Biochemist: This site on desulfoferrodoxin from Candidatus Onthousia mixes lysines, acidic loops, cysteines and small hydrophobic patches. How can a nanobody satisfy the charges while covering the nonpolar surface?

The target: MKIYVCKKCGNVILKLEDKSEALVCCGEKMTLVEANTTEAATEKHLPVYEIKDGMINIKVGEVEHPMTDEHYISFIILASDDNYMIKKLTAGDKPEASFPYDKSYNKIYAYCNLHSLWLTEIK

The starting nanobody, our first working design: QVQLVESGGGLVQPGGRLRLSCAASGFTGKIKESQWYRQSPGTERELVAAILIKSGKADYGDSVKGRFTISRDNAKTTVYLEMNSLKPEDTATYYCSARVFAFAYWGRGTQVTVSS

Predicted complex (target, then binder):
Amino acid sequence: MKIYVCKKCGNVILKLEDKSEALVCCGEKMTLVEANTTEAATEKHLPVYEIKDGMINIKVGEVEHPMTDEHYISFIILASDDNYMIKKLTAGDKPEASFPYDKSYNKIYAYCNLHSLWLTEIK
Amino acid sequence: QVQLVESGGGLVQPGGRLRLSCAASGFTGKIKESQWYRQSPGTERELVAAILIKSGKADYGDSVKGRFTISRDNAKTTVYLEMNSLKPEDTATYYCSARVFAFAYWGRGTQVTVSS
């Protein structure tokens, strides 16, 4: 799964078919985002989860991340090799998502508008 | 051209005060967050303070909490670090950074030396 961002406008895209690196926004090549590379509070950004009764309940993070207009979690993704589910969030929402779960899903992503992409692998 | 310029560093005795400035220019978007980091030779870079530019909400590293204050000017183009009760362990190169979105721009740094 590849996520790209525009440094100039903040556009974030998920690249579904990986054919070429020629993604342009605001007159320049978009940047491939690497998870867990931003220097910021990991306890507020790394997703945590609980699997119960066929559901996965996700929170961002162990300490609740802010959800203000300036600083928020923009989306949460539950991913497997073949599938993903996305919860879009805005300021004022709780930084949480719940999805139907099976053991094929092994990755949880969360995106912060100021501190970029964070990944927790499901054991 | 995006530019961040730190100033106000220097040599100061233990217990002294300094005020660092970080002037931003050339940004096409509104800066949303600014941060101060510091680094001594042979160590990892340490977050000192952060400020959300619109609200003025600030956070601090544990080692400086209660001694340092981050702020910004009314035009929101300059960020300050007021450093009080300085200790020899505060000696470092201090860098400012700014974020419009999830990518940080960095200044070149200013040296702070605390010694008797």
């Amino acid at each position: 799964m590849k996520i790209y961002v525009c440094k100039k406008c903040g556009n974030v895209i998920l690249k579904l078919e990986d054919k070429s690196e020629a993604l342009v926004c605001c007159g320049e090549k978009m940047t491939l985002v690497e998870a867990n590379t931003t220097e910021a509070a990991t306890e507020k950004h790394l997703p945590v989860y609980e699997i119960k009764d066929g559901m996965i309940n996700i929170k961002v993070g162990e300490v609740e991340h802010p959800m203000t207009d300036e600083h928020y979690i923009s989306f949460i993704i539950l991913a497997s090799d073949d599938n993903y589910m996305i919860k879009k969030l805005t300021a004022g929402d709780k930084p949480e998502a719940s999805f139907p779960y099976d053991k094929s899903y092994n990755k949880i992503y969360a995106y912060c508008n100021l501190h970029s992409l964070w990944l927790t692998e499901i054991k | 051209q995006v530019q961040l310029v730190e100033s106000g560093g220097g040599l100061v005795q233990p217990g002294g005060r300094l005020r660092l400035s970080c002037a931003a220019s050339g940004f096409t978007g509104k800066i949303k967050e600014s941060q101060w980091y510091r680094q001594s030779p042979g160590t990892e870079r340490e977050l000192v303070a952060a400020i959300l530019i619109k609200s003025g909400k600030a956070d601090y590293g544990d080692s400086v909490k209660g001694r340092f204050t981050i702020s910004r000017d009314n035009a929101k183009t300059t960020v300050y670090l007021e450093m009080n009760s300085l200790k020899p362990e505060d000696t470092a190169t201090y860098y400012c950074s700014a974020r419009v979105f999830a990518f940080a721009y960095w200044g070149r740094g200013t040296q702070v030396t605390v010694s008797s």

Structural biologist: Every structure and binding effect here is computed, not measured. Numbering is sequential along each chain, not an antibody scheme. Changes are always in the binder, and the partners they touch are the target's.

Biochemist: Take p.Ser55Asn + p.Phe101Met. In CDR2, Ser55 hydrogen-bonds to target Glu70; in CDR3, Phe101 lies against Lys8, Cys9 and Gly10. Better or worse than the working design?

Structural biologist: Predicted binding is far worse, with no reliable placement. Altered hydrogen-bond geometry or losing the flat ring could be responsible.

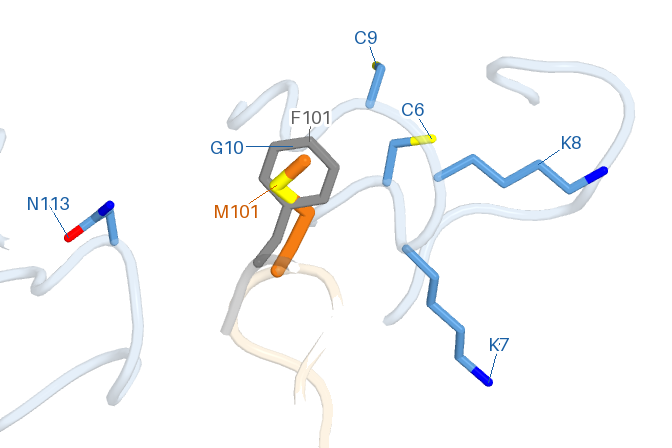
The p.Phe101Met change by target Lys8, Cys9 and Gly10, with old side chains gray, new ones orange and target residues blue. In every panel, a dashed line is a polar contact in that particular model; the text counts only contacts that most of the models share.

Biochemist: Next, p.Glu33Gly + p.Tyr105Lys. CDR1's Glu33 touches Leu114 and hydrogen-bonds to His115; CDR3's Tyr105 grazes Lys7. The consequence?

Structural biologist: Decline, and a large one, in the prediction. The pose is uncertain, but glycine cannot make that side-chain bond, and lysine may repel Lys7.

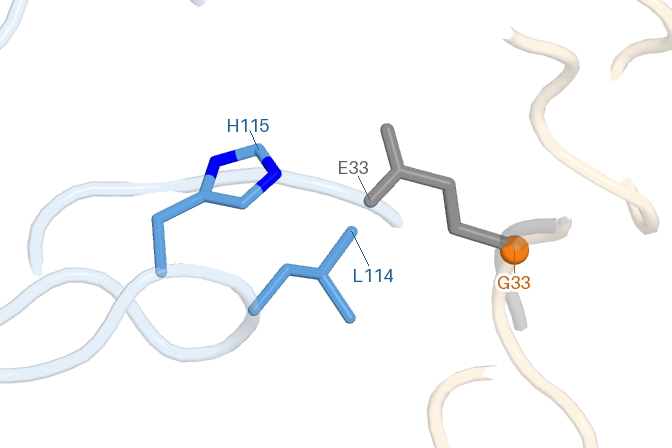
The p.Glu33Gly change, overlaid on the earlier pose, near target Leu114 and His115.

Biochemist: In p.Arg99Ala + p.Phe101Asn, the ring goes along with CDR3's Arg99, which bonds to Leu114's backbone and rests on His115. True or false: it binds less tightly?

Structural biologist: False; predicted binding is roughly equal. Ala99 only brushes Leu114, but Asn101 hydrogen-bonds to the Lys7 and Lys8 backbone and touches Gly10, while binder Phe103 gains Val33. These gains may offset the losses.

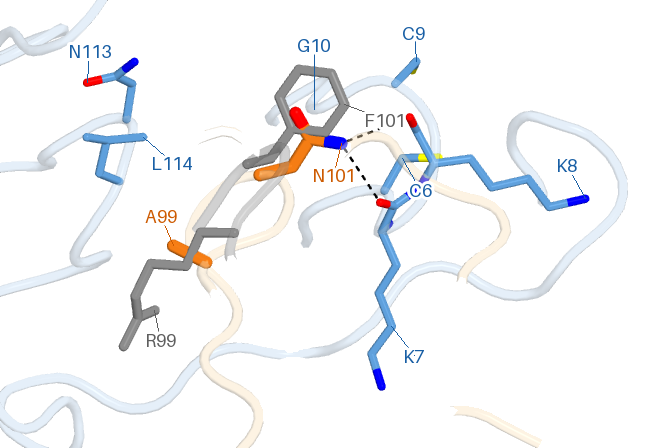
The p.Arg99Ala + p.Phe101Asn changes near target Lys7, Lys8 and Leu114.

Biochemist: Now p.Asp59Gln + p.Arg99Ser + p.Phe101Leu + p.Ala102Tyr. CDR2's Asp59 skims Lys44; CDR3's Ala102 pairs backbones with Asn113 and touches Ser116. Is binding impaired?

Structural biologist: Yes, severely, as modelled. No dependable complex emerges, and the four effects cannot be separated.

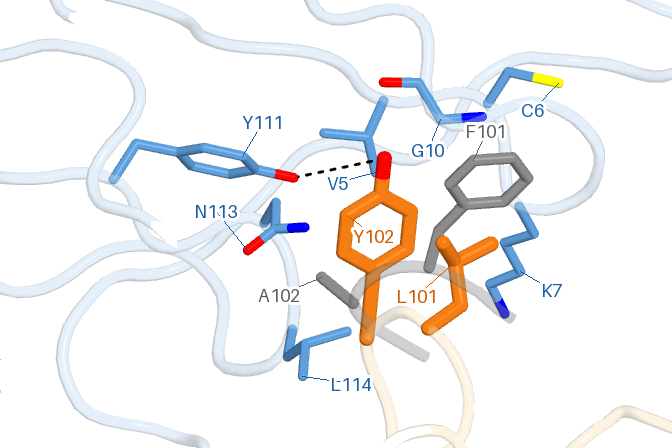
The p.Phe101Leu and p.Ala102Tyr changes near target Val5, Gly10 and Asn113.

Biochemist: And p.Arg99Lys + p.Ala102Leu, at the contacts with Asn113 through Ser116? Better or worse?

Structural biologist: Much worse, by prediction, and without a trustworthy pose. Keeping the positive charge at 99 is not enough here; branched leucine may fit poorly.

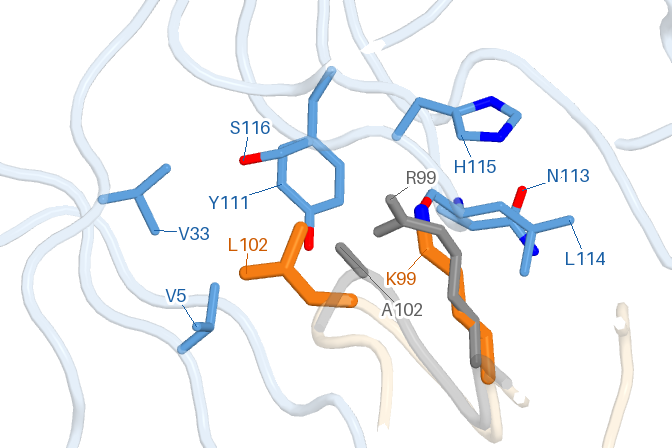
The p.Arg99Lys + p.Ala102Leu changes near target Asn113, His115 and Ser116.

Biochemist: Consider p.Leu52Arg + p.Phe101Ser. CDR2's Leu52 sits against Glu70 and His71, and Phe101 covers the Cys9 loop. One word?

Structural biologist: Decline. The computed drop is steep and the docking unresolved. Giving up two hydrophobic contacts may outweigh any attraction between arginine and Glu70.

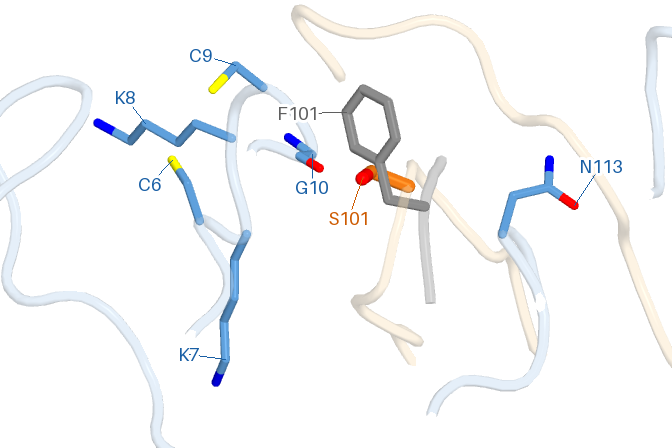
The p.Phe101Ser change, overlaid on the earlier pose, near target Lys8 and Cys9.

Biochemist: Then p.Ala102Tyr + p.Phe103Tyr. Ala102 meets Asn113 and Ser116; CDR3's Phe103 covers Val5, Lys7 and Thr31. True or false: binding weakens?

Structural biologist: False; it is predicted to tighten, so this becomes the working design. Tyr102 keeps alanine's contacts, reaches Val5 and Lys7, and hydrogen-bonds to Thr31; Tyr103 retains only Lys7. Elsewhere, binder Lys54 gains a salt bridge to Asp69, and Arg99 settles against Leu114 as Glu33 leaves it. Tyr102 seems to take over the neighboring ring's patch.

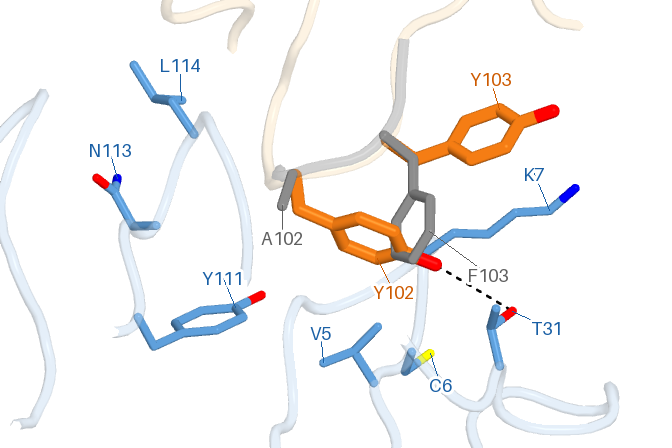
The p.Ala102Tyr + p.Phe103Tyr changes near target Val5, Lys7 and Thr31.

Biochemist: Does p.Arg99Leu + p.Tyr103Asp impair binding? Arg99 now engages Leu114 and His115, and Tyr103 leans on Lys7.

Structural biologist: Yes, predicted binding is impaired. Asp103 forms a salt bridge with Lys7, as does binder Asp59 with Lys44. But Leu99 touches only Leu114, and the links to His71 and Asp69 disappear. Exposed ion pairs probably repay too little of that loss.

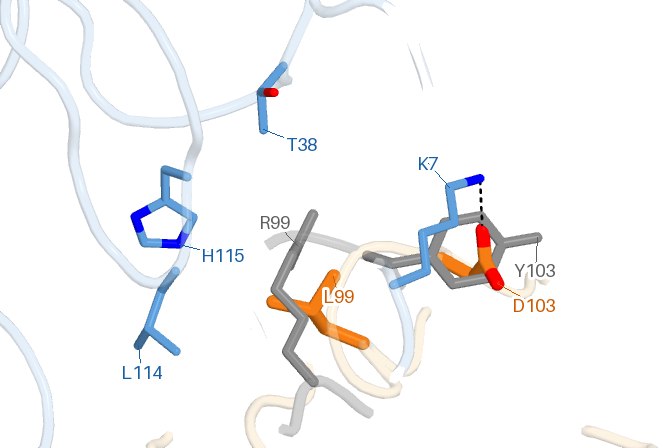
The p.Arg99Leu + p.Tyr103Asp changes near target Lys7, Leu114 and His115.

Biochemist: What about p.Leu52Phe + p.Ser55Gly + p.Arg99Thr + p.Tyr103Phe? The first two residues contact Glu70, the others His115 and Lys7. Better or worse?

Structural biologist: Far worse in the prediction, with no settled orientation. Removing serine's hydroxyl and arginine's reach could loosen two loops together.

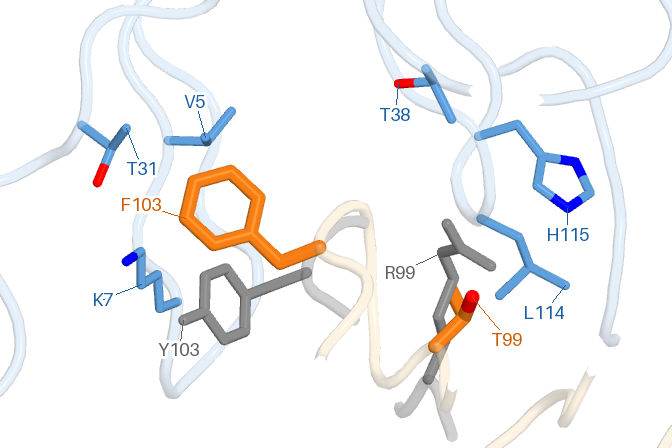
The p.Arg99Thr and p.Tyr103Phe changes near target Lys7 and His115.

Biochemist: Next, p.Tyr102Pro + p.Tyr103Phe, replacing the rings beside Lys7, including the residue paired with Asn113. In a word?

Structural biologist: Decline, predicted to be large, with the placement in doubt. Proline lacks an amide hydrogen and restricts the backbone, which may disturb the approach to Asn113.

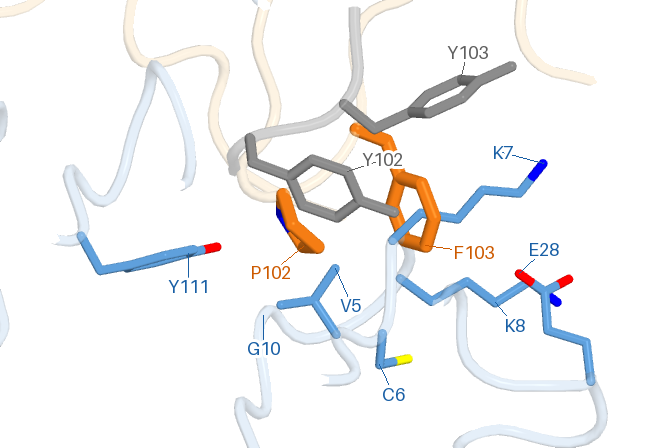
The p.Tyr102Pro + p.Tyr103Phe changes, overlaid on the earlier pose, near target Val5 and Lys7.

Biochemist: Take p.Glu33Asp + p.Leu52Phe + p.Ile53Leu + p.Tyr103Leu. Glu33 bonds to His115, Leu52 and its CDR2 neighbor Ile53 meet Glu70, the latter faintly, and Tyr103 touches Lys7. True or false: it binds less tightly?

Structural biologist: True, much less, as computed. No credible pose explains why, though aspartate might fall short of His115.

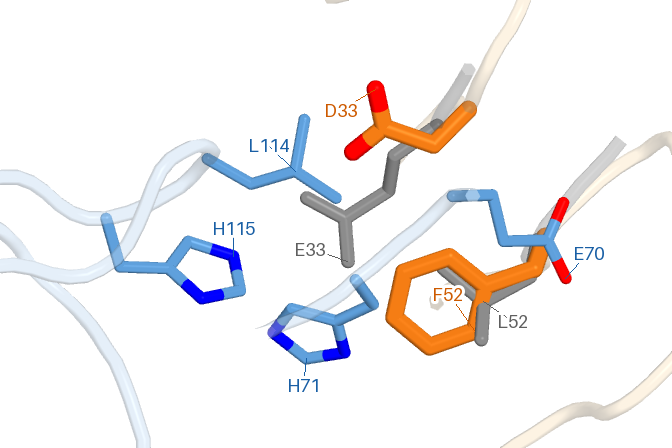
The p.Glu33Asp and p.Leu52Phe changes, overlaid on the earlier pose, near target Glu70 and His115.

Biochemist: Is binding impaired by p.Glu33Val + p.Arg99Val + p.Phe101Met + p.Tyr102Leu? Those residues span His115, the Cys9 loop and Thr31.

Structural biologist: Yes, heavily, in the model, which finds no convincing fit. Several side-chain hydrogen bonds become impossible, and hydrophobic replacements apparently don't compensate.

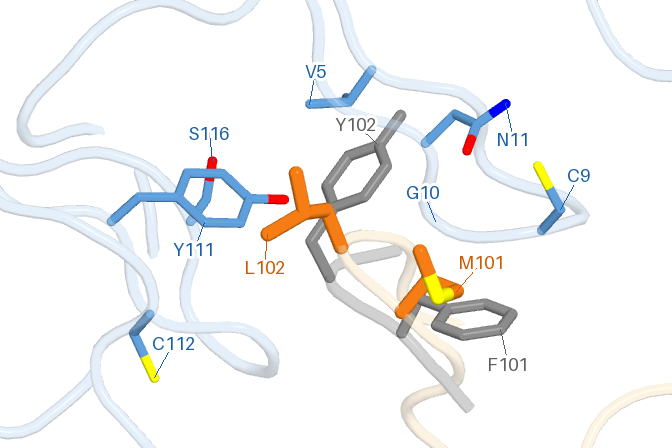
The p.Phe101Met and p.Tyr102Leu changes, overlaid on the earlier pose, near target Val5 and Cys9.

Biochemist: And p.Arg99Ala + p.Tyr103Leu, at the Leu114, His115 and Lys7 contacts? Better or worse?

Structural biologist: Predicted to be much worse, with no clear binding mode. Ala99 was tolerated alongside Asn101, so Leu103 or the different surroundings may matter.

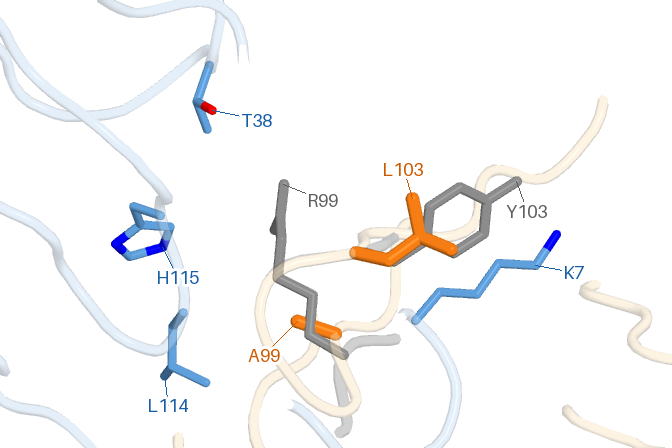
The p.Arg99Ala + p.Tyr103Leu changes near target Lys7 and Leu114.

Biochemist: Now p.Glu33Ser + p.Ile53Tyr + p.Phe101Glu + p.Tyr105Met, altering the His115 bond, the Cys9 loop's cover and light contacts with Glu70 and Lys7. One word?

Structural biologist: Decline, a sharp one by prediction. The geometry is uncertain, but burying glutamate against that loop could be costly.

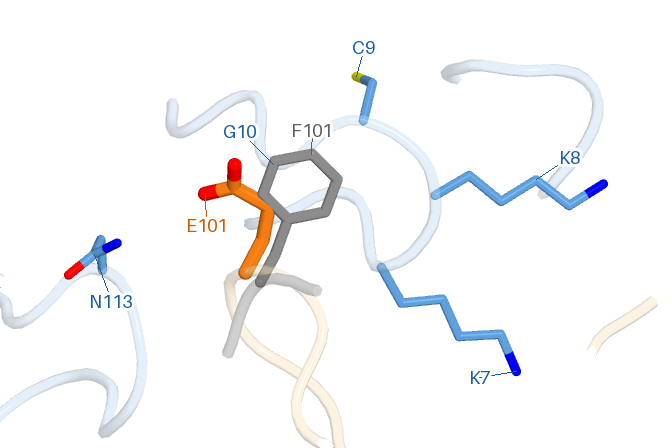
The p.Phe101Glu change, overlaid on the earlier pose, near target Lys8 and Cys9.

Biochemist: Consider p.Lys54Met + p.Arg99Trp. CDR2's Lys54 pairs with Asp69 and bonds through its backbone to Glu70; Arg99 holds Leu114 and His115. True or false: binding weakens?

Structural biologist: True, greatly, in the prediction, and no pose is secure. Methionine removes a positive charge beside an acidic loop, and tryptophan may be too bulky.

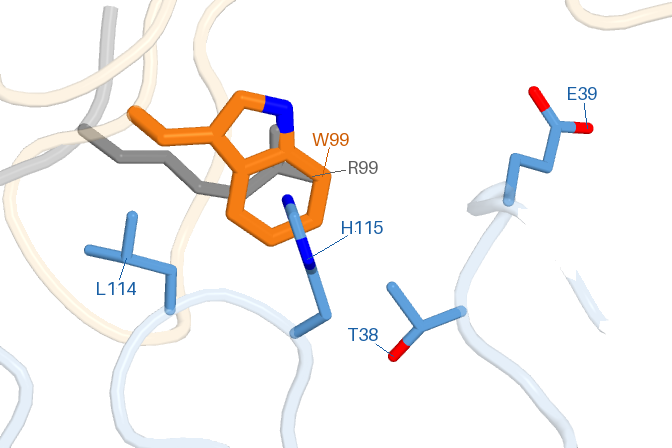
The p.Arg99Trp change near target Thr38, Leu114 and His115.

Biochemist: Does p.Leu52Gln + p.Ile53Leu + p.Phe101Leu + p.Tyr102Ile impair binding? These residues face Glu70, the Cys9 loop and Val5.

Structural biologist: Yes, the expected loss is large, with no well-defined complex. Branched side chains may substitute poorly for the rings, though the CDR2 changes confound that.

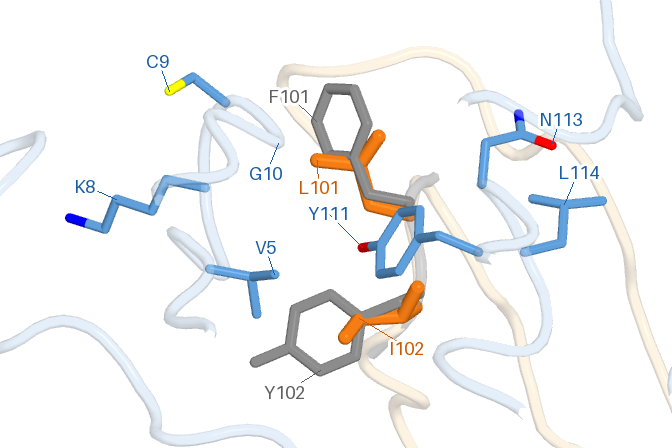
The p.Phe101Leu and p.Tyr102Ile changes near target Val5, Cys9 and Asn113.

Biochemist: Then p.Gly29Pro + p.Lys32Gln + p.Tyr102Gly + p.Tyr103Phe. In CDR1, Gly29 has no lasting partner and Lys32 touches Glu70 and Leu114. Both tyrosines meet Lys7, and Tyr102 also Val5, Thr31 and Asn113. Better or worse?

Structural biologist: Better, by prediction, making it the working design. Pro29 reaches Lys8, Gln32 keeps Leu114, and Gly102 only skims Asn113 through Ser116. Phe103 spreads over Val5, Lys7, Thr31 and Val33, perhaps using the room glycine leaves. The His71 and Asp69 links go, but so does a close approach of like charges, binder Lys57 to target Lys44. No single change can be credited.

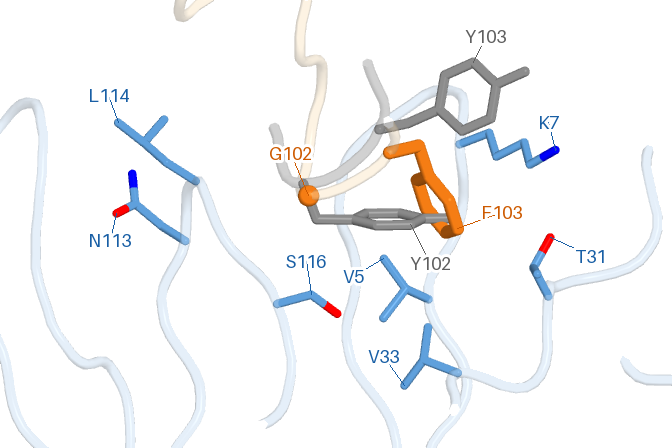
The p.Tyr102Gly and p.Tyr103Phe changes near target Val5, Thr31 and Val33.

Biochemist: Take p.Lys54Arg + p.Arg99Phe. Lys54 now lies against Glu70, keeping its backbone bond, and Arg99 rests on His115. In a word?

Structural biologist: Improvement, as predicted, so both changes stay. Arg54 preserves the charge and the Glu70 contacts, while Phe99 touches both Thr38 and His115. Its ring plausibly fits between them, although neither change appears alone.

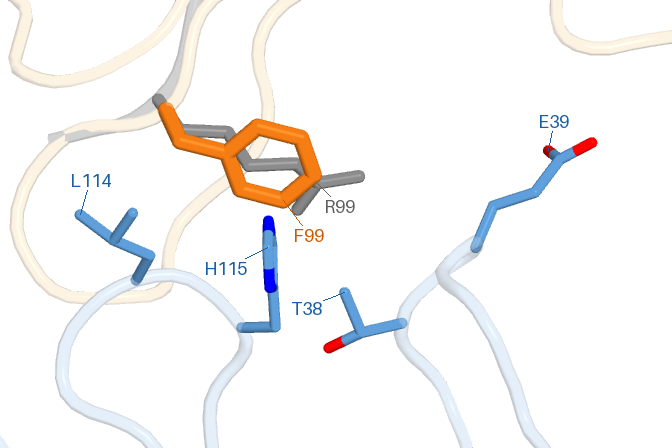
The p.Arg99Phe change near target Thr38 and His115.

Biochemist: Which design is best overall?

Structural biologist: That one. It is predicted to bind far better than the start, with moderate confidence in the interface.

Its sequence: QVQLVESGGGLVQPGGRLRLSCAASGFTPKIQESQWYRQSPGTERELVAAILIRSGKADYGDSVKGRFTISRDNAKTTVYLEMNSLKPEDTATYYCSAFVFGFAYWGRGTQVTVSS

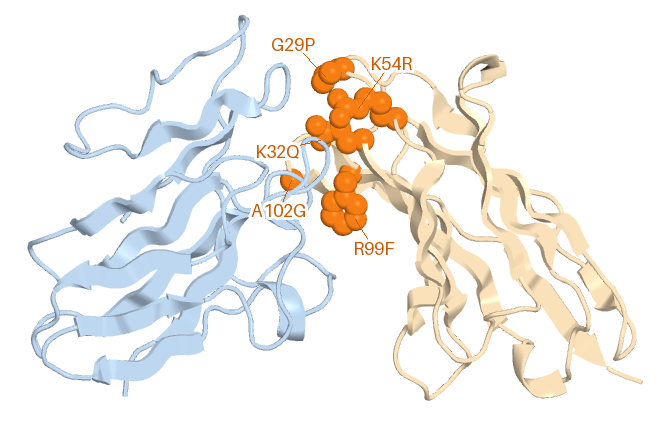
The final complex, with the target pale blue, the binder pale orange and side chains differing from the start as orange spheres.

Biochemist: So what does this target want?

Structural biologist: The predictions favor hydrophobic cover flanked by polar anchors. In the binder's CDR3, that means Phe99 against target Thr38 and His115, Phe101 over the Cys9 loop, and Phe103 on the Val5 patch, with glycine leaving room at 102. Tyrosines at both 102 and 103 offer another arrangement.

In CDR1, they favor Glu33 bonding to His115, with Pro29 by Lys8 and Gln32 by Leu114. Around target Glu70, they favor Leu52, a positive side chain at 54 and serine's hydroxyl at 55. Framework Tyr37 and Arg45, never varied, hold target Glu39 by a hydrogen bond and a salt bridge.

They disfavor branched side chains or proline at 102, leucine or aspartate at 103, and replacing Glu33, Leu52 or Ser55. At 101, only asparagine appears in a design that holds level. Because every change came with others, these cautions apply most firmly to the combinations.